Client: The target is glutaredoxin: MSDFDQVPGEEPQVDERPRVTVYVKPSGKGLPVCQGCKATLRKLDEAGIPHNKIIVHDDHLELIDELKREATALGVACEMPFVHVYYPATTDETTWFGYQPDKINKLKEDHS
The starting nanobody, numbered sequentially, is: EVQLVESGGGLVQAGGSLRLSCVASGIDISYNPMAWYRQPPGNERDWVATIRFGATYYADSVKGRFTVSRDNAKNTLYLQMNSLEPEDTATYYCWDSRNRIWGQGTLVTVSS

Co-folded model of the target and the binder:
Amino acid sequence: MSDFDQVPGEEPQVDERPRVTVYVKPSGKGLPVCQGCKATLRKLDEAGIPHNKIIVHDDHLELIDELKREATALGVACEMPFVHVYYPATTDETTWFGYQPDKINKLKEDHS
Amino acid sequence: EVQLVESGGGLVQAGGSLRLSCVASGIDISYNPMAWYRQPPGNERDWVATIRFGATYYADSVKGRFTVSRDNAKNTLYLQMNSLEPEDTATYYCWDSRNRIWGQGTLVTVSS
Repeated sequence: MSDFDQVPGEEPQVDERPRVTVYVKPSGKGLPVCQGCKATLRKLDEAGIPHNKIIVHDDHLELIDELKREATALGVACEMPFVHVYYPATTDETTWFGYQPDKINKLKEDHS
Repeated sequence: EVQLVESGGGLVQAGGSLRLSCVASGIDISYNPMAWYRQPPGNERDWVATIRFGATYYADSVKGRFTVSRDNAKNTLYLQMNSLEPEDTATYYCWDSRNRIWGQGTLVTVSS
């Protein structure tokens, strides 16, 4: 049996899948609708991409500070949704703010 | 002078628990993407858990049994390992993804 016995292109190796988390604004009665959050979650669902959702409340001060630092590093406004993609096999990560369907389309390629 | 130092490894019987620590010196890891990896004897290094942006991520093989956390005041990353199994035997490494620094590792041996 050769090294890396898996047939190329047919099955992912264990824990090579990217891990996706979507950070969203609180929703519900009396709150503004985050259209980008809804669009992002819907697009991920339609693409069959597993993901976690974290609701960012105003009192999550350390998390909010961390998100603001990331927005500054990316040169963009800190506006929800925020998407974090972690690649355990390579230790790489990709992040973005806002609804970005092209990035989700590229992420679908990594899951297939 | 920049280093990550793991501790808390040892010999434990199956079903037991251990808590690993990773103390950073020369760098501040408070808001960095931090991870635990493990290398079973004779095998490749496998991802275990990651903490970033207030979220925690786990490999399927450890989900529900292991918990990653950190104490920013102590500049320390933790891995609480419960319900240990012989297949958890490995050298465990701390990884700072932002600075791309590995720790030296701490050996965990789980006997049946």

Consultant: The structures here are computed, so every binding effect is a prediction rather than a measurement.

Client: Binder Tyr31 rests against target Glu66 and Arg69, and binder Thr50 hydrogen-bonds to target Tyr86. Tyr31→Lys + Thr50→Leu would impair recognition. True?

Consultant: True, predicted recognition is impaired. Lys31 sits near the like-charged Arg69, and Leu50 touches Tyr86 without a hydrogen bond. Either could contribute.

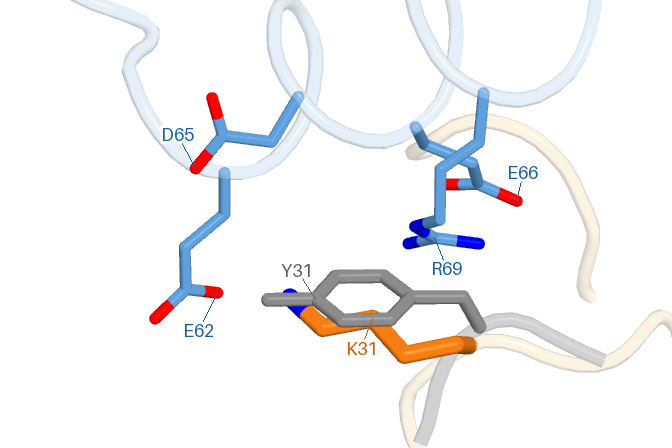
Tyr31→Lys near target Glu66 and Arg69, with the old side chain gray, the new one orange and target residues blue. Each close-up shows one of several predicted models, with close polar atoms joined by dashes; the text follows the consensus of the predictions, so the two can differ.

Client: Binder Phe53 nestles among target Tyr23, Glu66, Leu67, Glu70, Phe82, His84 and Thr95. What would you expect Tyr31→Arg + Phe53→Trp to do to binding?

Consultant: Probably weaken it greatly. No reliable complex emerges. Tryptophan may be too bulky for that pocket, though Arg31 could share the blame.

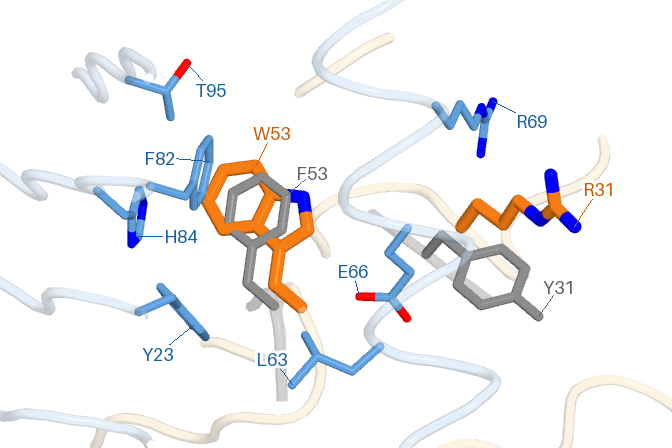
Phe53→Trp + Tyr31→Arg near target Tyr23, Arg69 and Phe82.

Client: Binder Ala35 only grazes target Tyr86. Summarise the consequence of Ala35→Ser + Phe53→Gln.

Consultant: Sharply reduced binding is predicted, with no dependable placement. Glutamine plausibly cannot replace a ring among largely nonpolar neighbours.

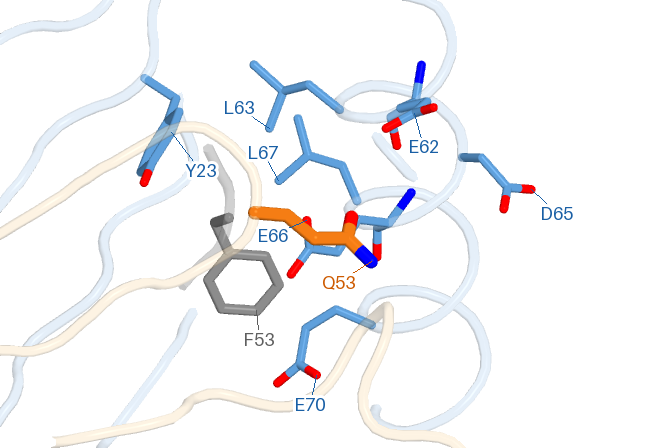
Phe53→Gln near target Tyr23, Glu66 and Leu67.

Client: Binder Tyr57 touches target Arg19 and hydrogen-bonds to Thr21 and His84; binder Ser97 skims target Tyr86 and Thr91. Is Tyr57→Phe + Ser97→Asp predicted to improve on the current lead?

Consultant: No, a large step backward, and the docking is uncertain. Phe57 lacks the hydrogen-bonding hydroxyl, while Asp97 may bring negative charge near target Glu93.

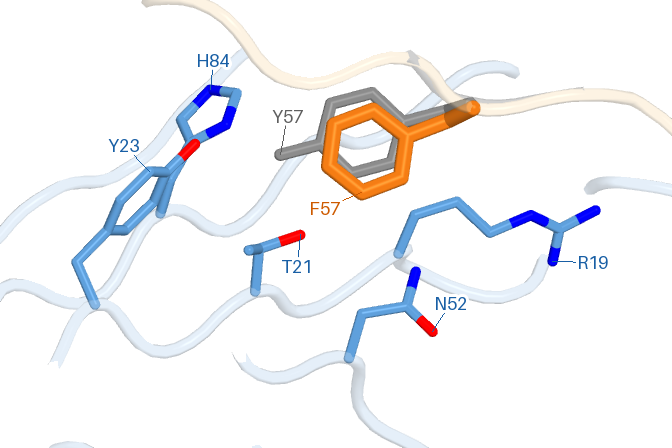
Tyr57→Phe near target Arg19, Thr21 and His84.

Client: At binder positions already described, Tyr31→Phe + Ala35→Phe + Phe53→Asp would impair recognition. True?

Consultant: True, severely so in the prediction, which settles on no clear arrangement. Aspartate probably suits the pocket poorly, with target Glu66 and Glu70 alongside.

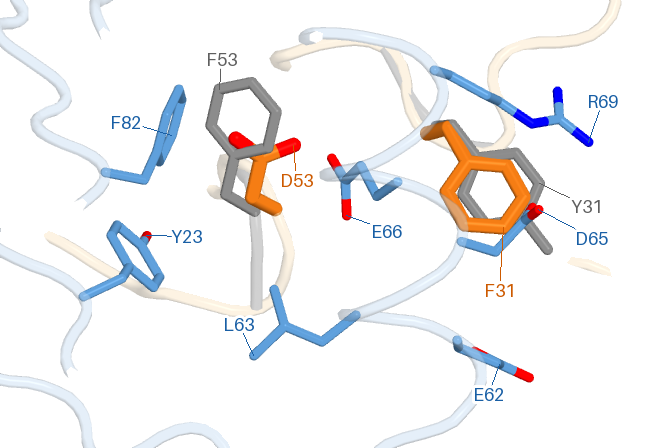
Phe53→Asp + Tyr31→Phe near target Tyr23, Glu66 and Arg69.

Client: Binder Pro33 lies against target Glu93. What should Tyr31→Phe + Pro33→Leu do to binding?

Consultant: Probably strengthen it, making this the current lead. Phe31 retains the contacts with Glu66 and Arg69, while Leu33 reaches target Tyr86 as well as Glu93. That added packing may explain the gain, though the changes are not separated.

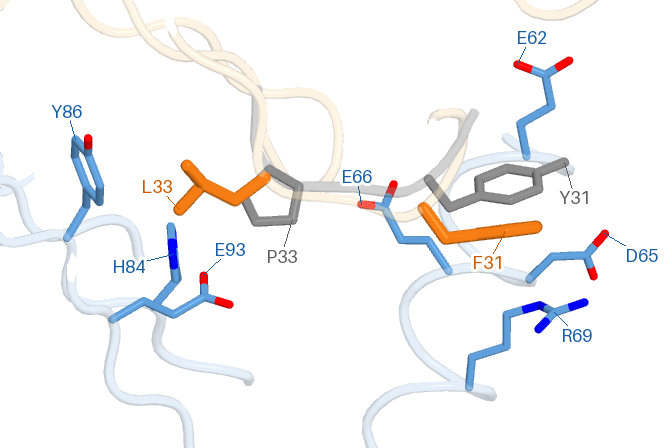
Tyr31→Phe + Pro33→Leu near target Glu66, Arg69, Tyr86 and Glu93.

Client: Summarise the effect of Phe31→Tyr + Phe53→Arg, at the binder's Arg69 contact and in the pocket.

Consultant: Much reduced predicted binding, without a credible complex. The starting design accommodates Tyr31, so suspicion falls on Arg53, whose charge may be costly to bury despite the nearby glutamates.

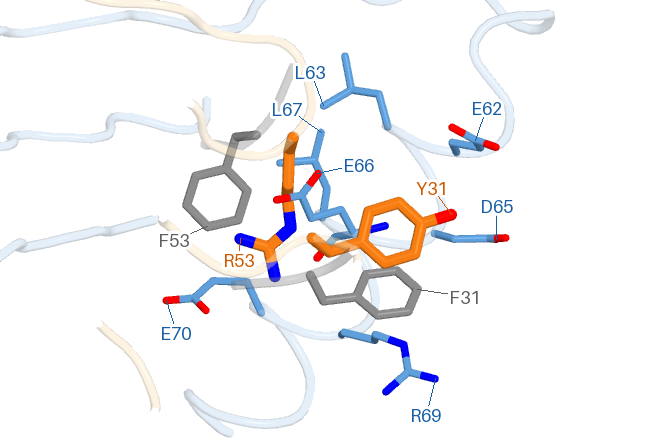
Phe53→Arg + Phe31→Tyr near target Glu66, Leu67 and Glu70.

Client: Binder Gly54 brushes target Ile54, Leu63 and Glu66. Is Phe53→Asp + Gly54→Leu a predicted improvement?

Consultant: No, a major setback, with no trustworthy placement. The pocket again loses its ring, and leucine may crowd a turn that glycine fits.

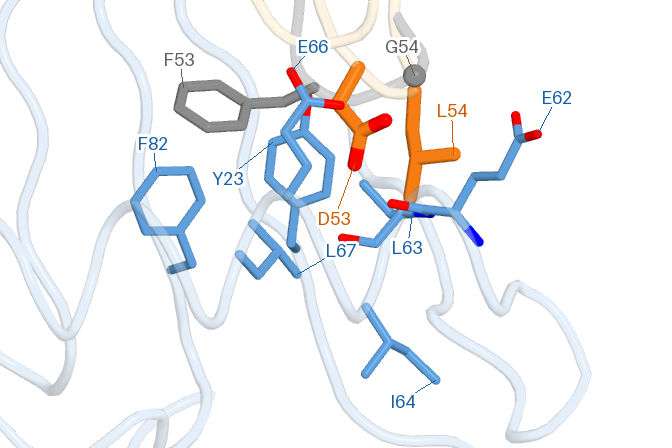
Phe53→Asp + Gly54→Leu near target Leu63, Glu66 and Phe82.

Client: Binder Arg52 forms salt bridges with target Glu66, Glu70 and Glu93. Arg52→Asn + Phe53→Thr would impair recognition. True?

Consultant: True, predicted recognition falls steeply and the binding position is unresolved. Two short, neutral side chains probably supply neither the charge pairing nor the pocket filling.

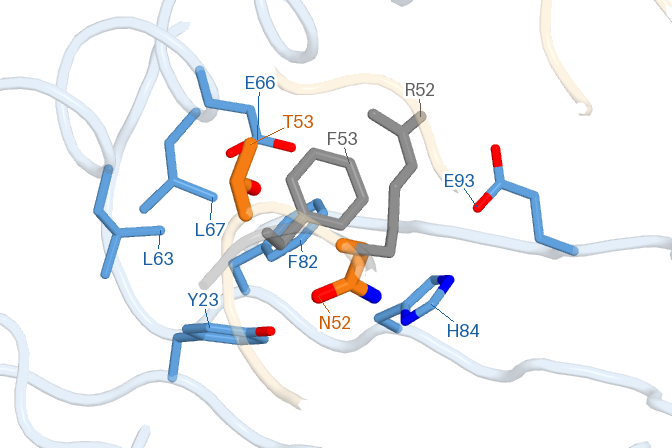
Phe53→Thr + Arg52→Asn near target Glu66, Phe82 and Glu93.

Client: What would you expect from Arg52→Leu + Tyr57→Phe, at the binder's glutamate and His84 contacts?

Consultant: Probably far weaker binding, with no convincing complex. Phe53 alone seems insufficient once the arginine's charge and the tyrosine's hydroxyl are both gone.

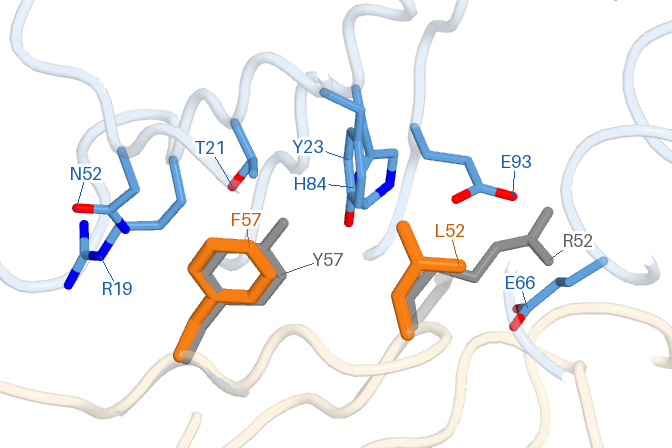
Tyr57→Phe + Arg52→Leu near target Thr21, Glu66 and His84.

Client: Summarise the consequence of Arg52→Tyr + Phe53→Leu + Tyr57→Val, all in that same CDR2 loop.

Consultant: Heavily reduced binding is predicted, and the docking is unreliable. Hydrophobic substitutes apparently cannot reproduce this loop's shape and charge, but the three effects are entangled.

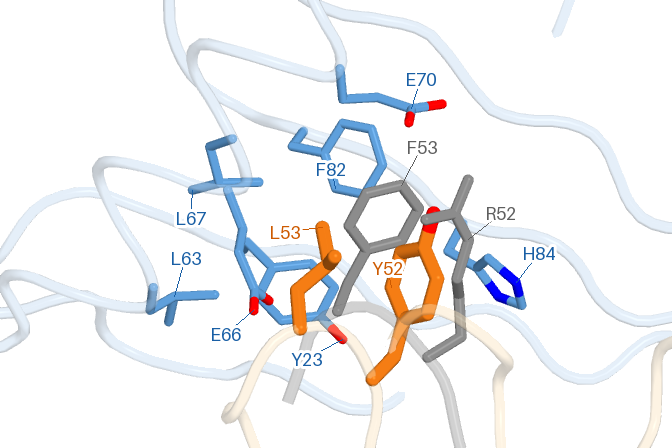
Phe53→Leu + Arg52→Tyr near target Tyr23, Glu70 and Phe82.

Client: Binder Arg100, in CDR3, pairs with target Asp92. Is Tyr57→Ser + Arg100→Asn predicted to beat the current lead?

Consultant: No, it falls far behind, and the binder shifts. Ser57 touches only target Arg19, and Asn100 finds no steady partner. Losing polar contacts in both loops may loosen the fit.

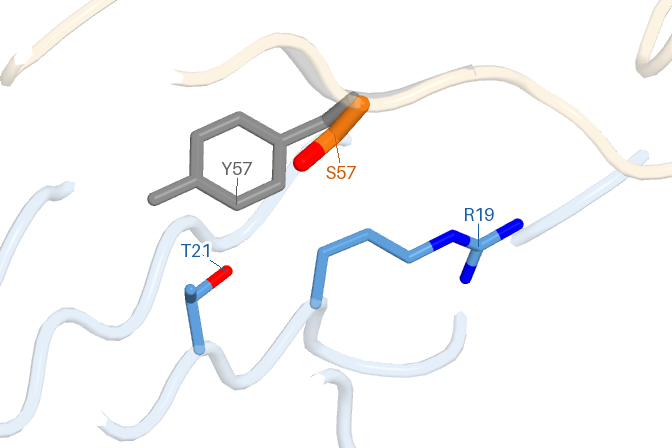
Tyr57→Ser near target Arg19 and Thr21.

Client: With binder Phe31 against target Glu66 and Arg69, Phe31→Val + Arg100→Trp would impair recognition. True?

Consultant: True, the predicted loss is large. Val31 meets target Glu62 and Glu66, and Trp100 leans on Thr91. The binder moves, costing Arg52 its Glu66 bridge and Phe53 its backbone bond to Tyr23, which may contribute.

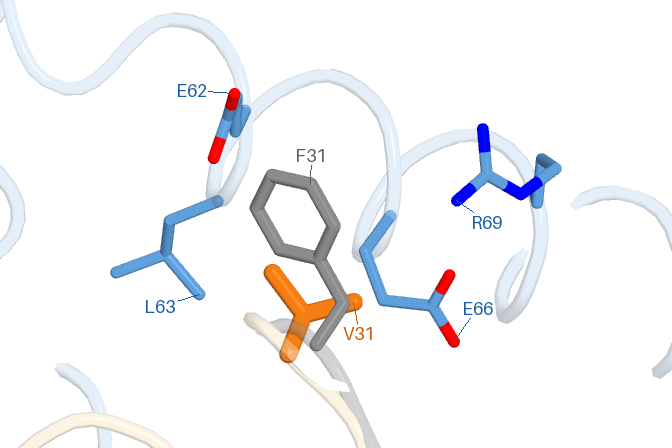
Phe31→Val near target Glu62, Glu66 and Arg69.

Client: Binder Leu33 and Thr50 both contact target Tyr86. What should Leu33→His + Thr50→Leu do?

Consultant: Probably weaken binding drastically; no arrangement is well supported. Altering both residues may spoil the fit around that ring.

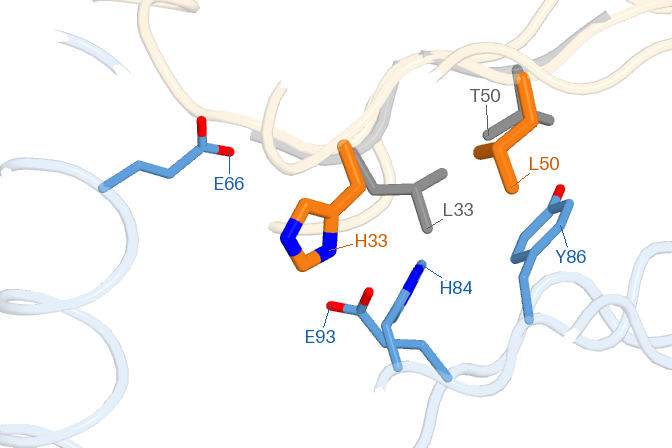
Leu33→His + Thr50→Leu near target Tyr86 and Glu93.

Client: Summarise the effect of Phe31→Lys + Tyr57→Asp + Arg100→Lys, where the binder meets target Arg69, Arg19 and Asp92 respectively.

Consultant: Enhanced predicted binding, so this becomes the current lead. Asp57 forms a salt bridge with Arg19, plausibly compensating for the tyrosine's hydrogen bonds as the neutral replacements could not. Both lysines make only faint contact. Binder Ala55 gains target Ile54, and binder Ser97 bonds to Glu93. The gain survives losing the Thr50 hydrogen bond and the bridges to Glu66 and Asp92, so none looks essential.

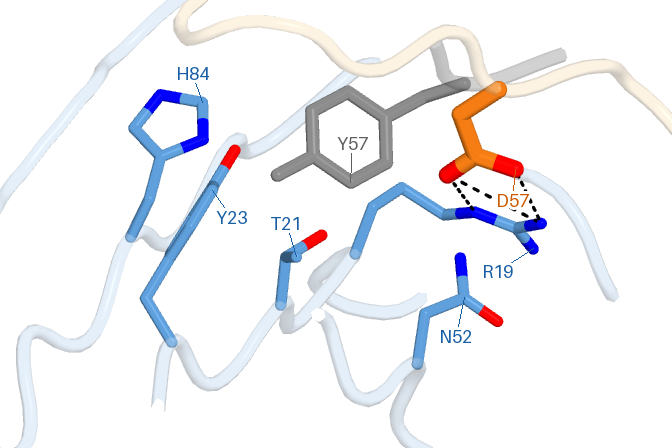
Tyr57→Asp near target Arg19, Thr21 and His84.

Client: Binder Trp95 presses on target Thr91, which binder Lys100 just reaches. Is Trp95→Phe + Lys100→Arg a predicted improvement?

Consultant: No, roughly equal, and the current lead stays. Phe95 keeps the contact and Arg100 adds hydrogen bonds to Thr91. These contacts don't explain the lack of gain.

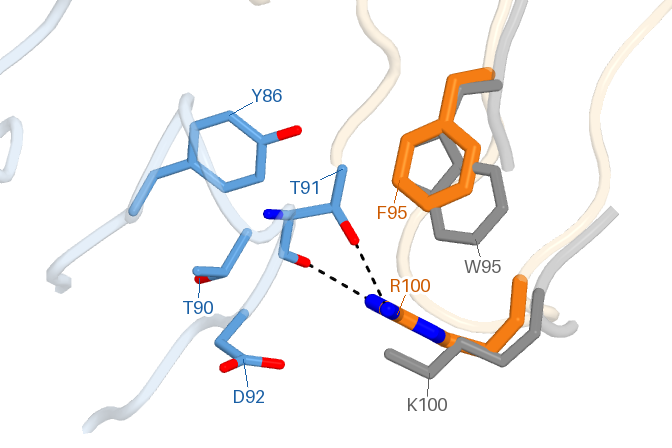
Lys100→Arg + Trp95→Phe near target Thr91 and Asp92.

Client: Binder Leu33 touches target Tyr86 and Glu93, and binder Ala55 touches target Ile54. Leu33→Glu + Ala55→Thr would impair recognition. True?

Consultant: True, predicted recognition suffers badly, leaving no reliable complex. Glu33 may repel Glu93, and threonine may be too large beside Ile54.

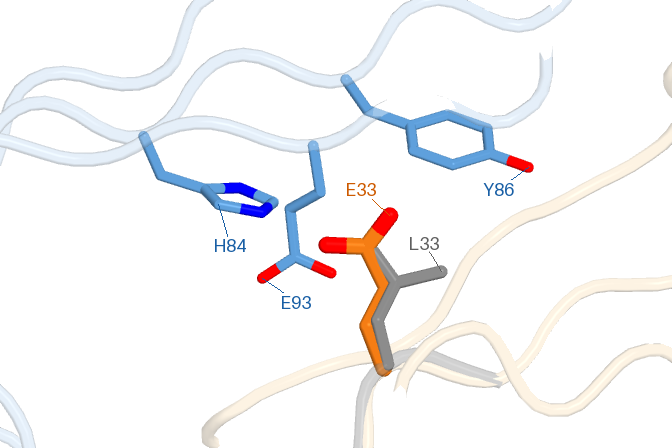
Leu33→Glu near target Tyr86 and Glu93.

Client: Binder Lys31 lightly contacts target Glu66 and Arg69. What would you expect from Lys31→Tyr + Leu33→Pro, restoring two starting residues?

Consultant: Probably weaker binding. Tyr31 rests on Glu66, but Pro33 misses Tyr86 and scarcely reaches Glu93. Binder Arg52 loses its Glu70 bridge, while binder Arg98 gains one. This again suggests that leucine's reach is useful.

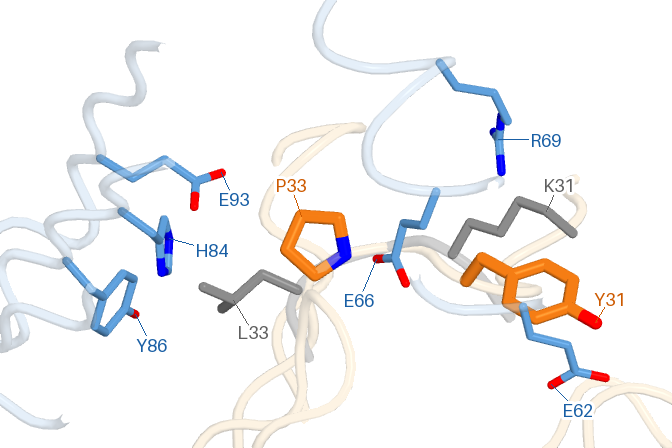
Lys31→Tyr + Leu33→Pro near target Glu66, Tyr86 and Glu93.

Client: Binder Ser97 hydrogen-bonds to target Glu93. Summarise the consequence of Lys31→Asp + Ser97→Asn.

Consultant: Enhanced binding is predicted, and both changes are kept. Asp31 forms a salt bridge with target Arg69, though it lies near the like-charged Glu66. Asn97 keeps the Glu93 bond and adds one to the backbone of target Thr91. Either new link could help.

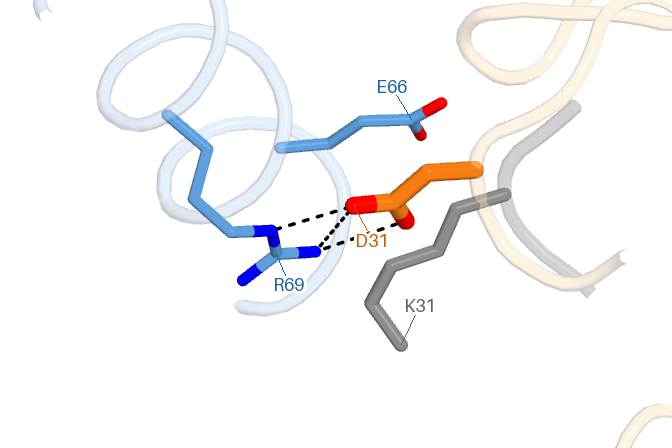
Lys31→Asp near target Glu66 and Arg69.

Client: Which candidate is best overall?

Consultant: That last one, predicted to be far better than the start, with a confidently modelled interface. It carries Tyr31→Asp + Pro33→Leu + Tyr57→Asp + Ser97→Asn + Arg100→Lys: EVQLVESGGGLVQAGGSLRLSCVASGIDISDNLMAWYRQPPGNERDWVATIRFGATDYADSVKGRFTVSRDNAKNTLYLQMNSLEPEDTATYYCWDNRNKIWGQGTLVTVSS

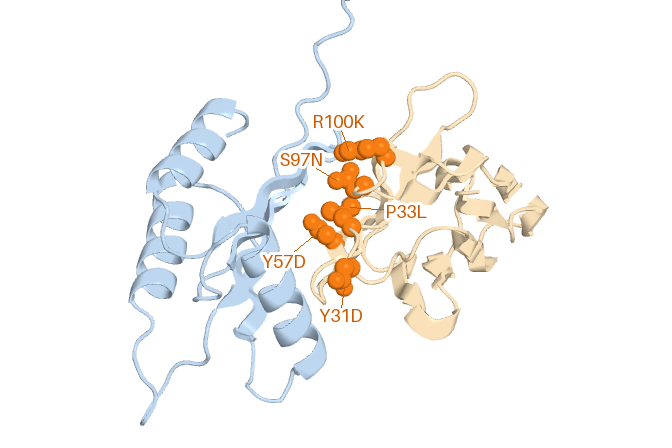
The final complex, with the target pale blue, the binder pale orange and the side chains that differ from the start as orange spheres.

Client: What does this target want from a binder?

Consultant: The predictions favor keeping binder Phe53 in the pocket around target Tyr23, Leu67 and Phe82, with binder Arg52 pairing with Glu70 and Glu93. Every candidate replacing either does far worse, although always alongside other changes.

Around that core, they favor aspartates at binder positions 31 and 57, facing target Arg69 and Arg19, though position 31 accepts varied side chains. They also favor leucine at 33 against Tyr86, and a neutral hydrogen-bonding residue at 97 for Thr91 and Glu93. Binder framework residues Tyr37, Trp47 and Thr50 cover target Arg19, Tyr86 and Pro88, while an aromatic at 95 meets Thr91. Lysine and arginine both appear acceptable at 100.

The predictions argue against acids at 33, 53 or 97, leucine at 50, added bulk at 54 or 55, and residues at 57 that offer neither tyrosine's hydrogen bonds nor a negative charge.